The target is a deazaflavin-dependent oxidoreductase of the nitroreductase family, from the Terrabacteria group.

Target sequence: MPVIELTTIGRKSGQERAVLLTSPLQEGDTLVVVASRGGDDHHPAWYLNLVQNPQVGVVLKGQPKQQMTARVATSAERERMWPTVTATYKGYAGYQSKTDREIPLVLLEPIS

Starting minibinder: QLRREEVEEVIEILRALLNSDLSERSKRIIRQLYEAVATRNRESLERAKREFRDIMSDDVFDQIVDAIFENGGGSPSSFYRPRRQ

Co-folded model of the target and the binder:
Amino acid sequence: MPVIELTTIGRKSGQERAVLLTSPLQEGDTLVVVASRGGDDHHPAWYLNLVQNPQVGVVLKGQPKQQMTARVATSAERERMWPTVTATYKGYAGYQSKTDREIPLVLLEPIS
Amino acid sequence: QLRREEVEEVIEILRALLNSDLSERSKRIIRQLYEAVATRNRESLERAKREFRDIMSDDVFDQIVDAIFENGGGSPSSFYRPRRQ
């Protein structure tokens, strides 16, 4: 399960903000990431940032930093992907059990 | 005794990240995680989690902890947690 560095534009500051996360699922060149924040009741800042500005930077091991477009998975997409996400790392089901917030899945799509 | 092979795999992943295009800020975190993993010290790992939570998602940290301490090696259980407030 790859670790990536995700860079978003801070929704208040306008400055780049970087965070390390894992991607439990890849569909083609699309990376799926989980806005779990350890099961907290609040969304992680990087999620809120990319909802406002979907152009994000991504560093994946063995590749230079690239720009991608972030998109929140639809309910149908989440329903389809969630079983694979939790099968890859069961901790995501644990995070979901801690909160009434439906933890979003985010698709990081290549620009071209 | 913790699984040496799993710790070595985690260390190799961390070493590879240090040689990648990650930012220097991210590499500093990875170096601190590398040292904590090498000592196999749970308290140091939990302290790192609290210190770096704004720049390292819990899923990265918890997967490292789970890989090192699989089968109840003192990590908080990931299969059951009380609902937060």

All structures and binding outcomes here are predicted by computer, and none has been measured.

The first mutant is D59E/R83H. Binder Asp59 hydrogen-bonds to target Thr22 and Tyr92, while Arg83 has no steady contact. Computed binding goes down. Glu59 packs among the target's tyrosines and hydrogen-bonds to Ser36 instead, and binder Asp58 and Asp66 lose their bonds to target Tyr95 and Tyr89. The longer acid probably upsets this polar network, though His83, also out of contact, could contribute.

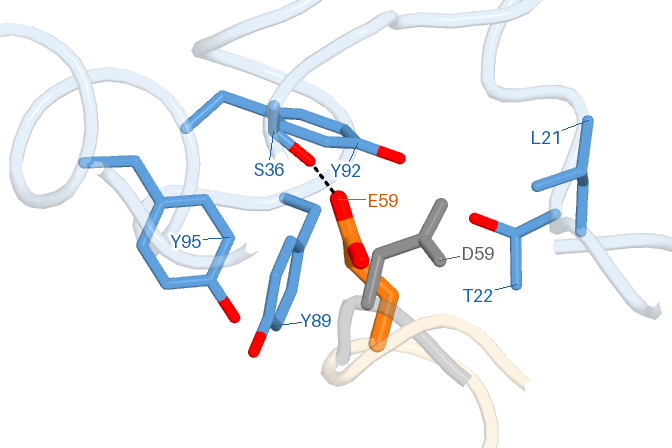
D59E near target Thr22, Ser36 and Tyr92, with the old side chain gray, the new one orange and target residues blue. These views use one predicted model apiece and draw its polar contacts as dashes; the text follows the consensus of the predictions, so the two can differ.

M56L changes a binder loop residue that only grazes target Val19 and Leu20. Predicted binding is about the same. Leucine packs against Leu20 and the binder shifts, but the exchange of similar hydrophobic side chains brings no net benefit.

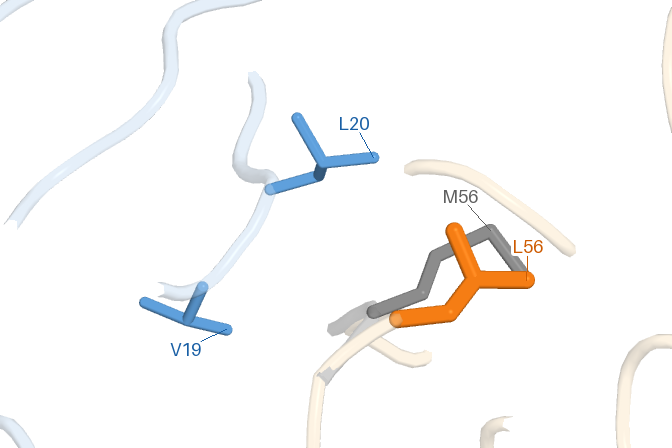
M56L beside target Val19 and Leu20.

In T39A/S78G, neither original residue, one in the binder's second helix and one in its tail, holds a contact with the target. This mutant is predicted to bind better and becomes the baseline. The binder repositions, yet neither new residue makes a lasting contact, so the interface offers no explanation and neither substitution can take the credit alone.

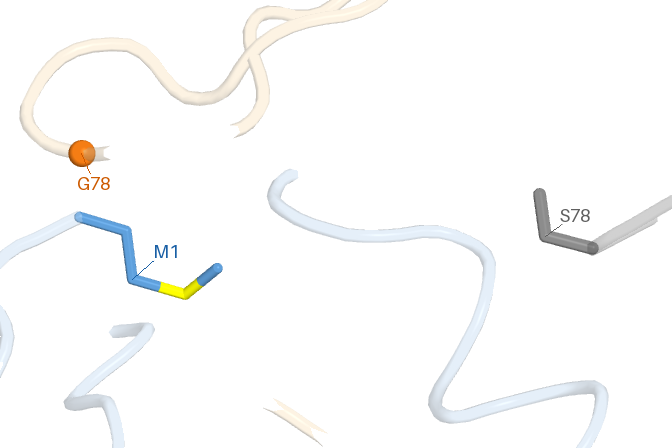
S78G with target Met1, the old binder overlaid on the new pose.

L17R replaces a first-helix leucine that rests on target Val3. Computed binding hardly moves. Arginine forms a salt bridge with target Glu5, but the binder shifts and its Ala16 and Asp21 lose contacts. The gains and losses may cancel, and leucine stays.

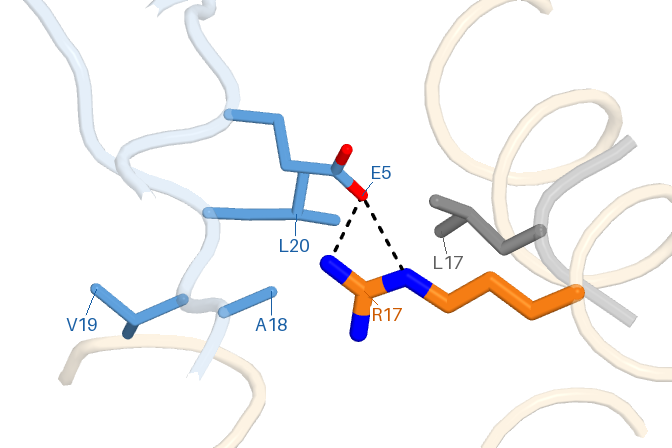
L17R near target Glu5 and Leu20, the old binder overlaid on the new pose.

I13E alters the same helix, at an isoleucine with no stable target contact. It is expected to enhance affinity, and it joins the baseline. Glu13 forms a salt bridge with target Lys61 and a hydrogen bond to the Val3 backbone. The acid likely helps by reaching polar partners that isoleucine cannot use.

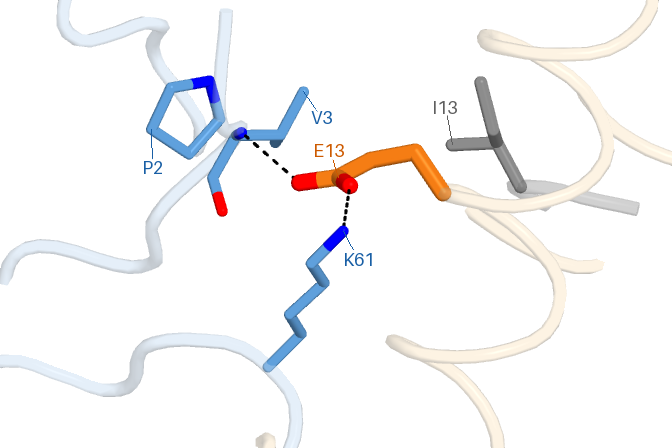
I13E with target Pro2, Val3 and Lys61.

Next comes S26W/Q63I. Binder Ser26, in the second helix, hydrogen-bonds to target Glu5 and touches Leu20. Gln63, in the fourth, packs against target Met1 and Tyr89 and hydrogen-bonds to Thr22. The pair is a much poorer predicted binder. Both replacements keep the packing but lose the hydrogen bonds, and the binder moves. Lost polar contacts and tryptophan's bulk are plausible causes, but the two substitutions cannot be separated here.

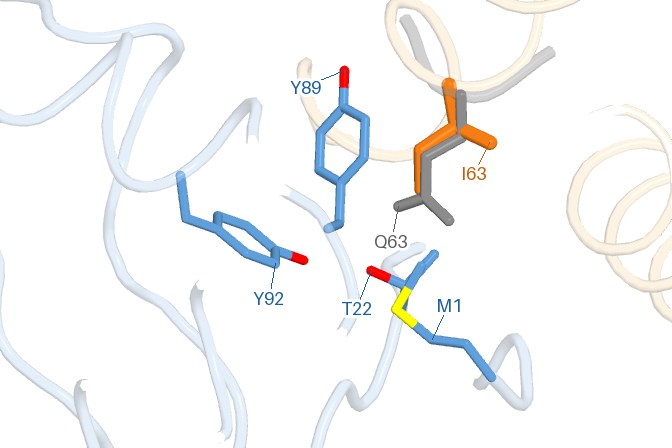
Q63I among target Met1, Thr22, Tyr89 and Tyr92.

R84K changes a tail arginine that hydrogen-bonds to the backbone of target Thr88. The predicted affinity is essentially unchanged, so arginine is kept. Lysine finds no steady partner, which suggests that this tail contact is worth little.

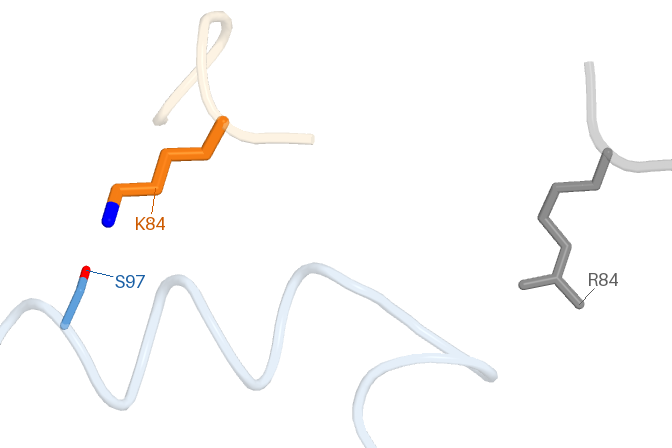
R84K near target Ser97, the old binder overlaid on the new pose.

E9K/I30R involves binder Glu9, which has no regular contact at this stage, and Ile30, which packs against target Leu20. Computed binding goes down sharply. Neither new residue engages the target, the binder shifts, and its Leu22 leaves target Val59. Putting a charge in place of hydrophobic packing is the likelier culprit, although the charge reversal at position 9 may also matter.

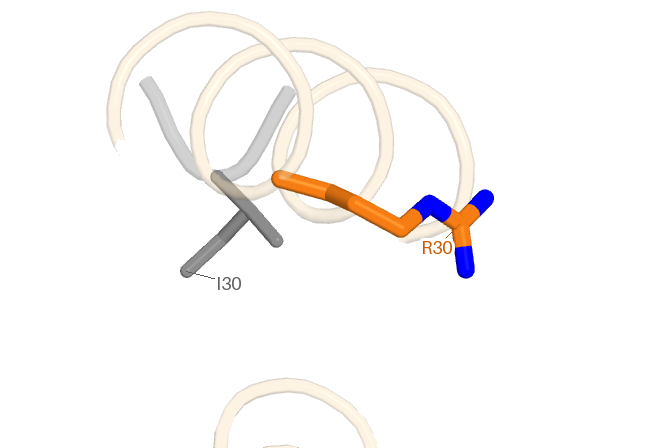
I30R, the old binder overlaid on the new pose, with no target residue close enough to draw.

I55M sits in a binder loop whose backbone hydrogen-bonds to the backbone of target Leu20. The mutant is predicted to bind better and is carried forward. Met55 makes the same bond and nothing new, so the contacts leave the gain unexplained. An unbranched side chain may simply fit more easily along the target strand.

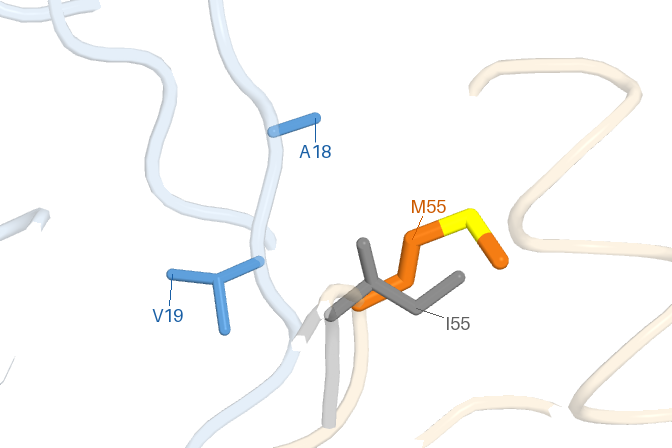
I55M beside target Ala18 and Val19.

Q63Y replaces the binder glutamine that now packs against target Met1, Thr22 and Tyr89 and hydrogen-bonds to Thr22 and Tyr92. Computed binding goes up, and tyrosine enters the baseline. Tyr63 keeps the packing and trades those bonds for others, to the Met1 backbone and, through its own backbone, to Tyr89. A broad ring with a polar tip seems to suit this site, offering a side-chain hydrogen bond that the earlier isoleucine could not.

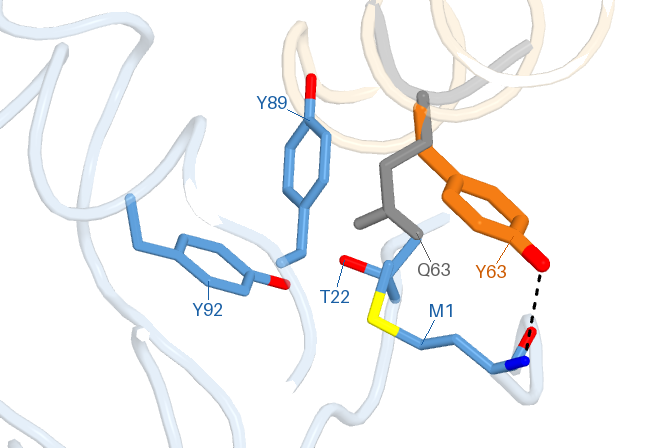
Q63Y among target Met1, Thr22, Tyr89 and Tyr92.

I30F returns to the binder isoleucine lying against target Leu20. This substitution is expected to reduce affinity greatly. Phenylalanine reaches both Leu20 and Val3, but binder Glu13 loses its packing on target Pro2, and Tyr63 its bond to Met1. The ring may be too large, disturbing its neighbors. Together with the arginine mutant, this suggests that both size and hydrophobicity matter here.

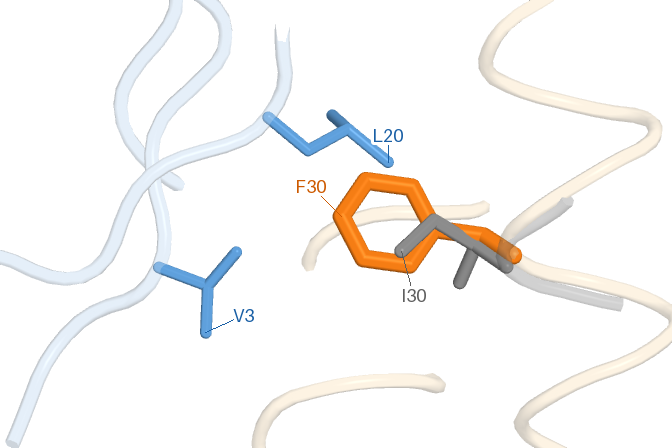
I30F with target Val3 and Leu20.

L22S changes the binder loop leucine that packs against target Glu5 and Val59. The result is a far poorer predicted binder. Serine scarcely reaches either residue, and binder Glu13 loses its hold on target Pro2 and the Val3 backbone. Leucine probably acts as a hydrophobic anchor for this end of the interface.

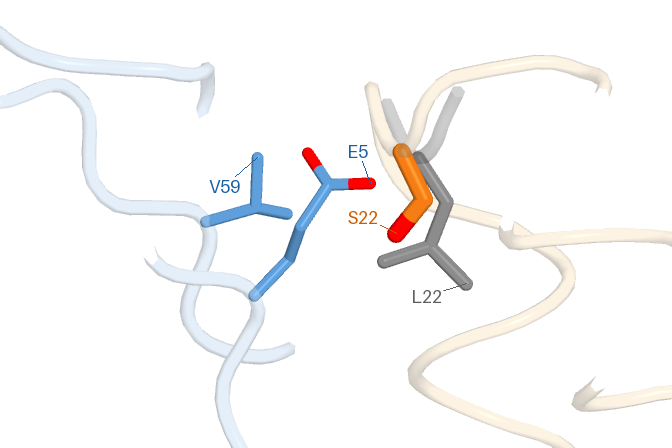
L22S facing target Glu5 and Val59.

V60L alters a fourth-helix valine in contact with target Val3, Leu20 and Leu21. Predicted affinity rises, and the mutant becomes the baseline. Leu60 packs against Val3, Leu20 and Thr22. Nearby, binder Met55 gains contact with target Ala18, Ser57 adds a bond to the Leu20 backbone, and Asp59 regains its bond to Tyr92 while losing some contact with Thr22. The extra carbon likely fills this hydrophobic patch more fully.

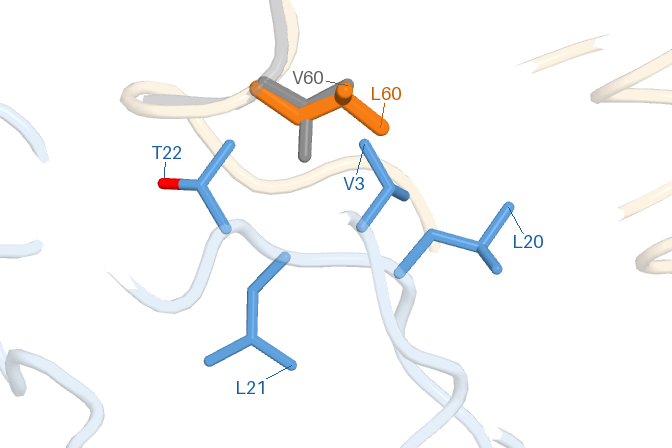
V60L against target Val3, Leu20, Leu21 and Thr22.

S20G/S77F combines two loop positions. Binder Ser20 only brushes the target from Val59 to Gly62, and Ser77 has no persistent contact. The mutant is predicted to bind much worse. Neither replacement gains a firm contact, and binder Ser26 comes off target Leu20. This result alone cannot assign the blame.

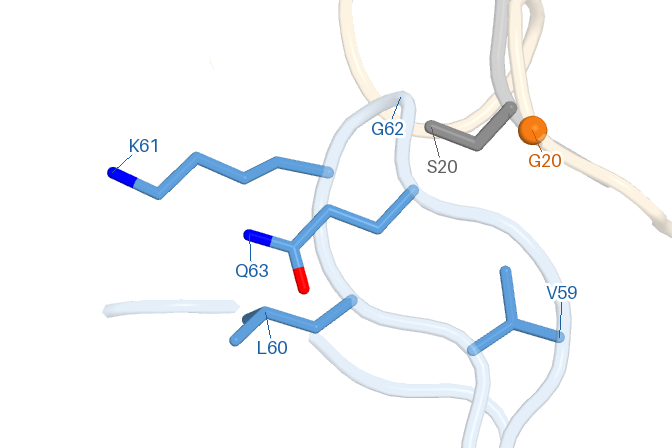
S20G beside target residues Val59 through Gln63.

S77F alone tests that tail serine, which has no target partner. Computed binding goes down. Phenylalanine also finds no partner, while far along the binder chain Glu13 loses packing against target Pro2 and Val3. The cause is unclear, but an exposed aromatic ring brings no evident benefit.

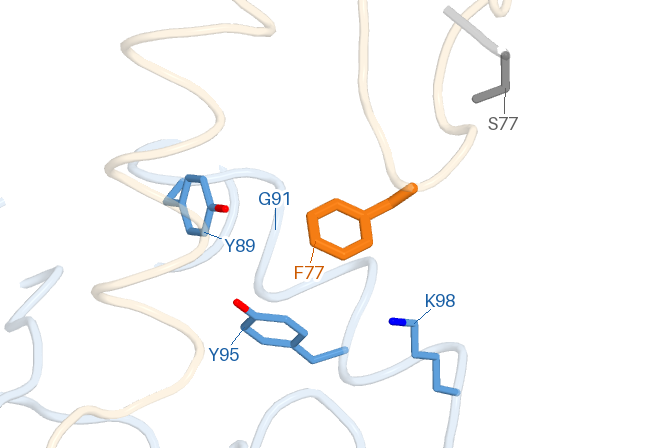
S77F near target Tyr89, Tyr95 and Lys98, the old binder overlaid on the new pose.

S20G alone removes the binder side chain that skims the target's Val59 to Gly62 stretch. It is expected to reduce affinity sharply, so it could account for much of the double mutant's loss. Gly20 still makes little contact, but the first helix rearranges its contacts and Glu13 loses its salt bridge to target Lys61. Serine may shape the turn after that helix, which glycine would loosen.

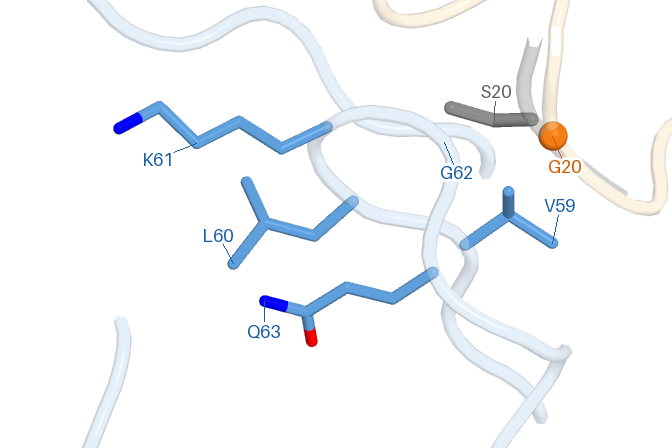
S20G alone, with target Val59, Lys61 and Gly62.

S26V replaces the binder serine that hydrogen-bonds to target Glu5 and touches Leu20. This mutant is predicted to bind worse. Valine merely packs against Glu5, and binder Ser23 loses its own bonds to that glutamate. As with tryptophan earlier, the missing hydroxyl probably leaves the carboxylate poorly satisfied.

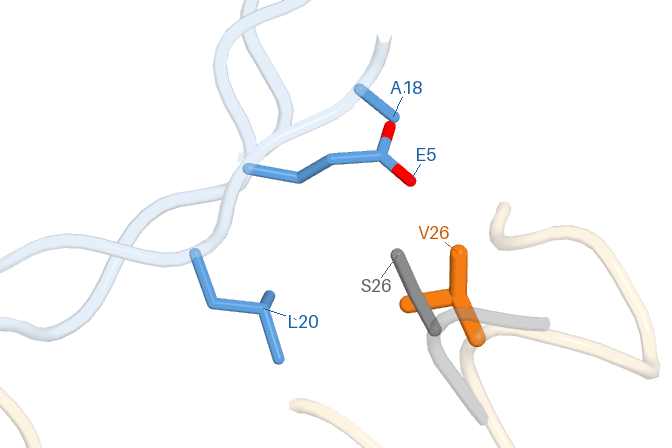
S26V with target Glu5, Ala18 and Leu20.

The best design overall carries I13E/T39A/I55M/V60L/Q63Y/S78G and is predicted to bind far better than the starting minibinder.

Final sequence: QLRREEVEEVIEELRALLNSDLSERSKRIIRQLYEAVAARNRESLERAKREFRDMMSDDLFDYIVDAIFENGGGSPSGFYRPRRQ

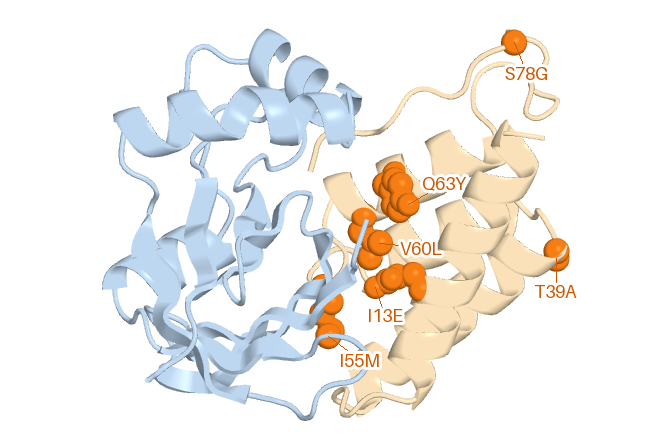
The final complex, with the target pale blue, the binder pale orange and the changed side chains as orange spheres.

For this target, the predictions favor medium-sized aliphatic side chains on the patch around Val3 and Leu20, supplied by binder Ile30 and Leu60, with binder Leu22 against target Val59. Binder Met55 and Ser57 pair their backbones with the target strand at Leu20.

Around that core, the models prefer well-fitted polar groups on the binder: an acid at 13 for target Lys61, and serines at 23 and 26 for target Glu5. They also favor the short acid at 59 for target Thr22 and Tyr92, and tyrosine at 63 between target Met1 and Tyr89. Binder Asp58, Asp62 and Asp66 add hydrogen bonds to target Tyr95 and Tyr89, though they were never varied.

On the binder, the predictions argue against an aromatic ring or probably a charge at 30, a small polar residue at 22, a hydrophobic one at 26, phenylalanine at 77, and glycine at 20, where serine seems to matter despite hardly touching the target.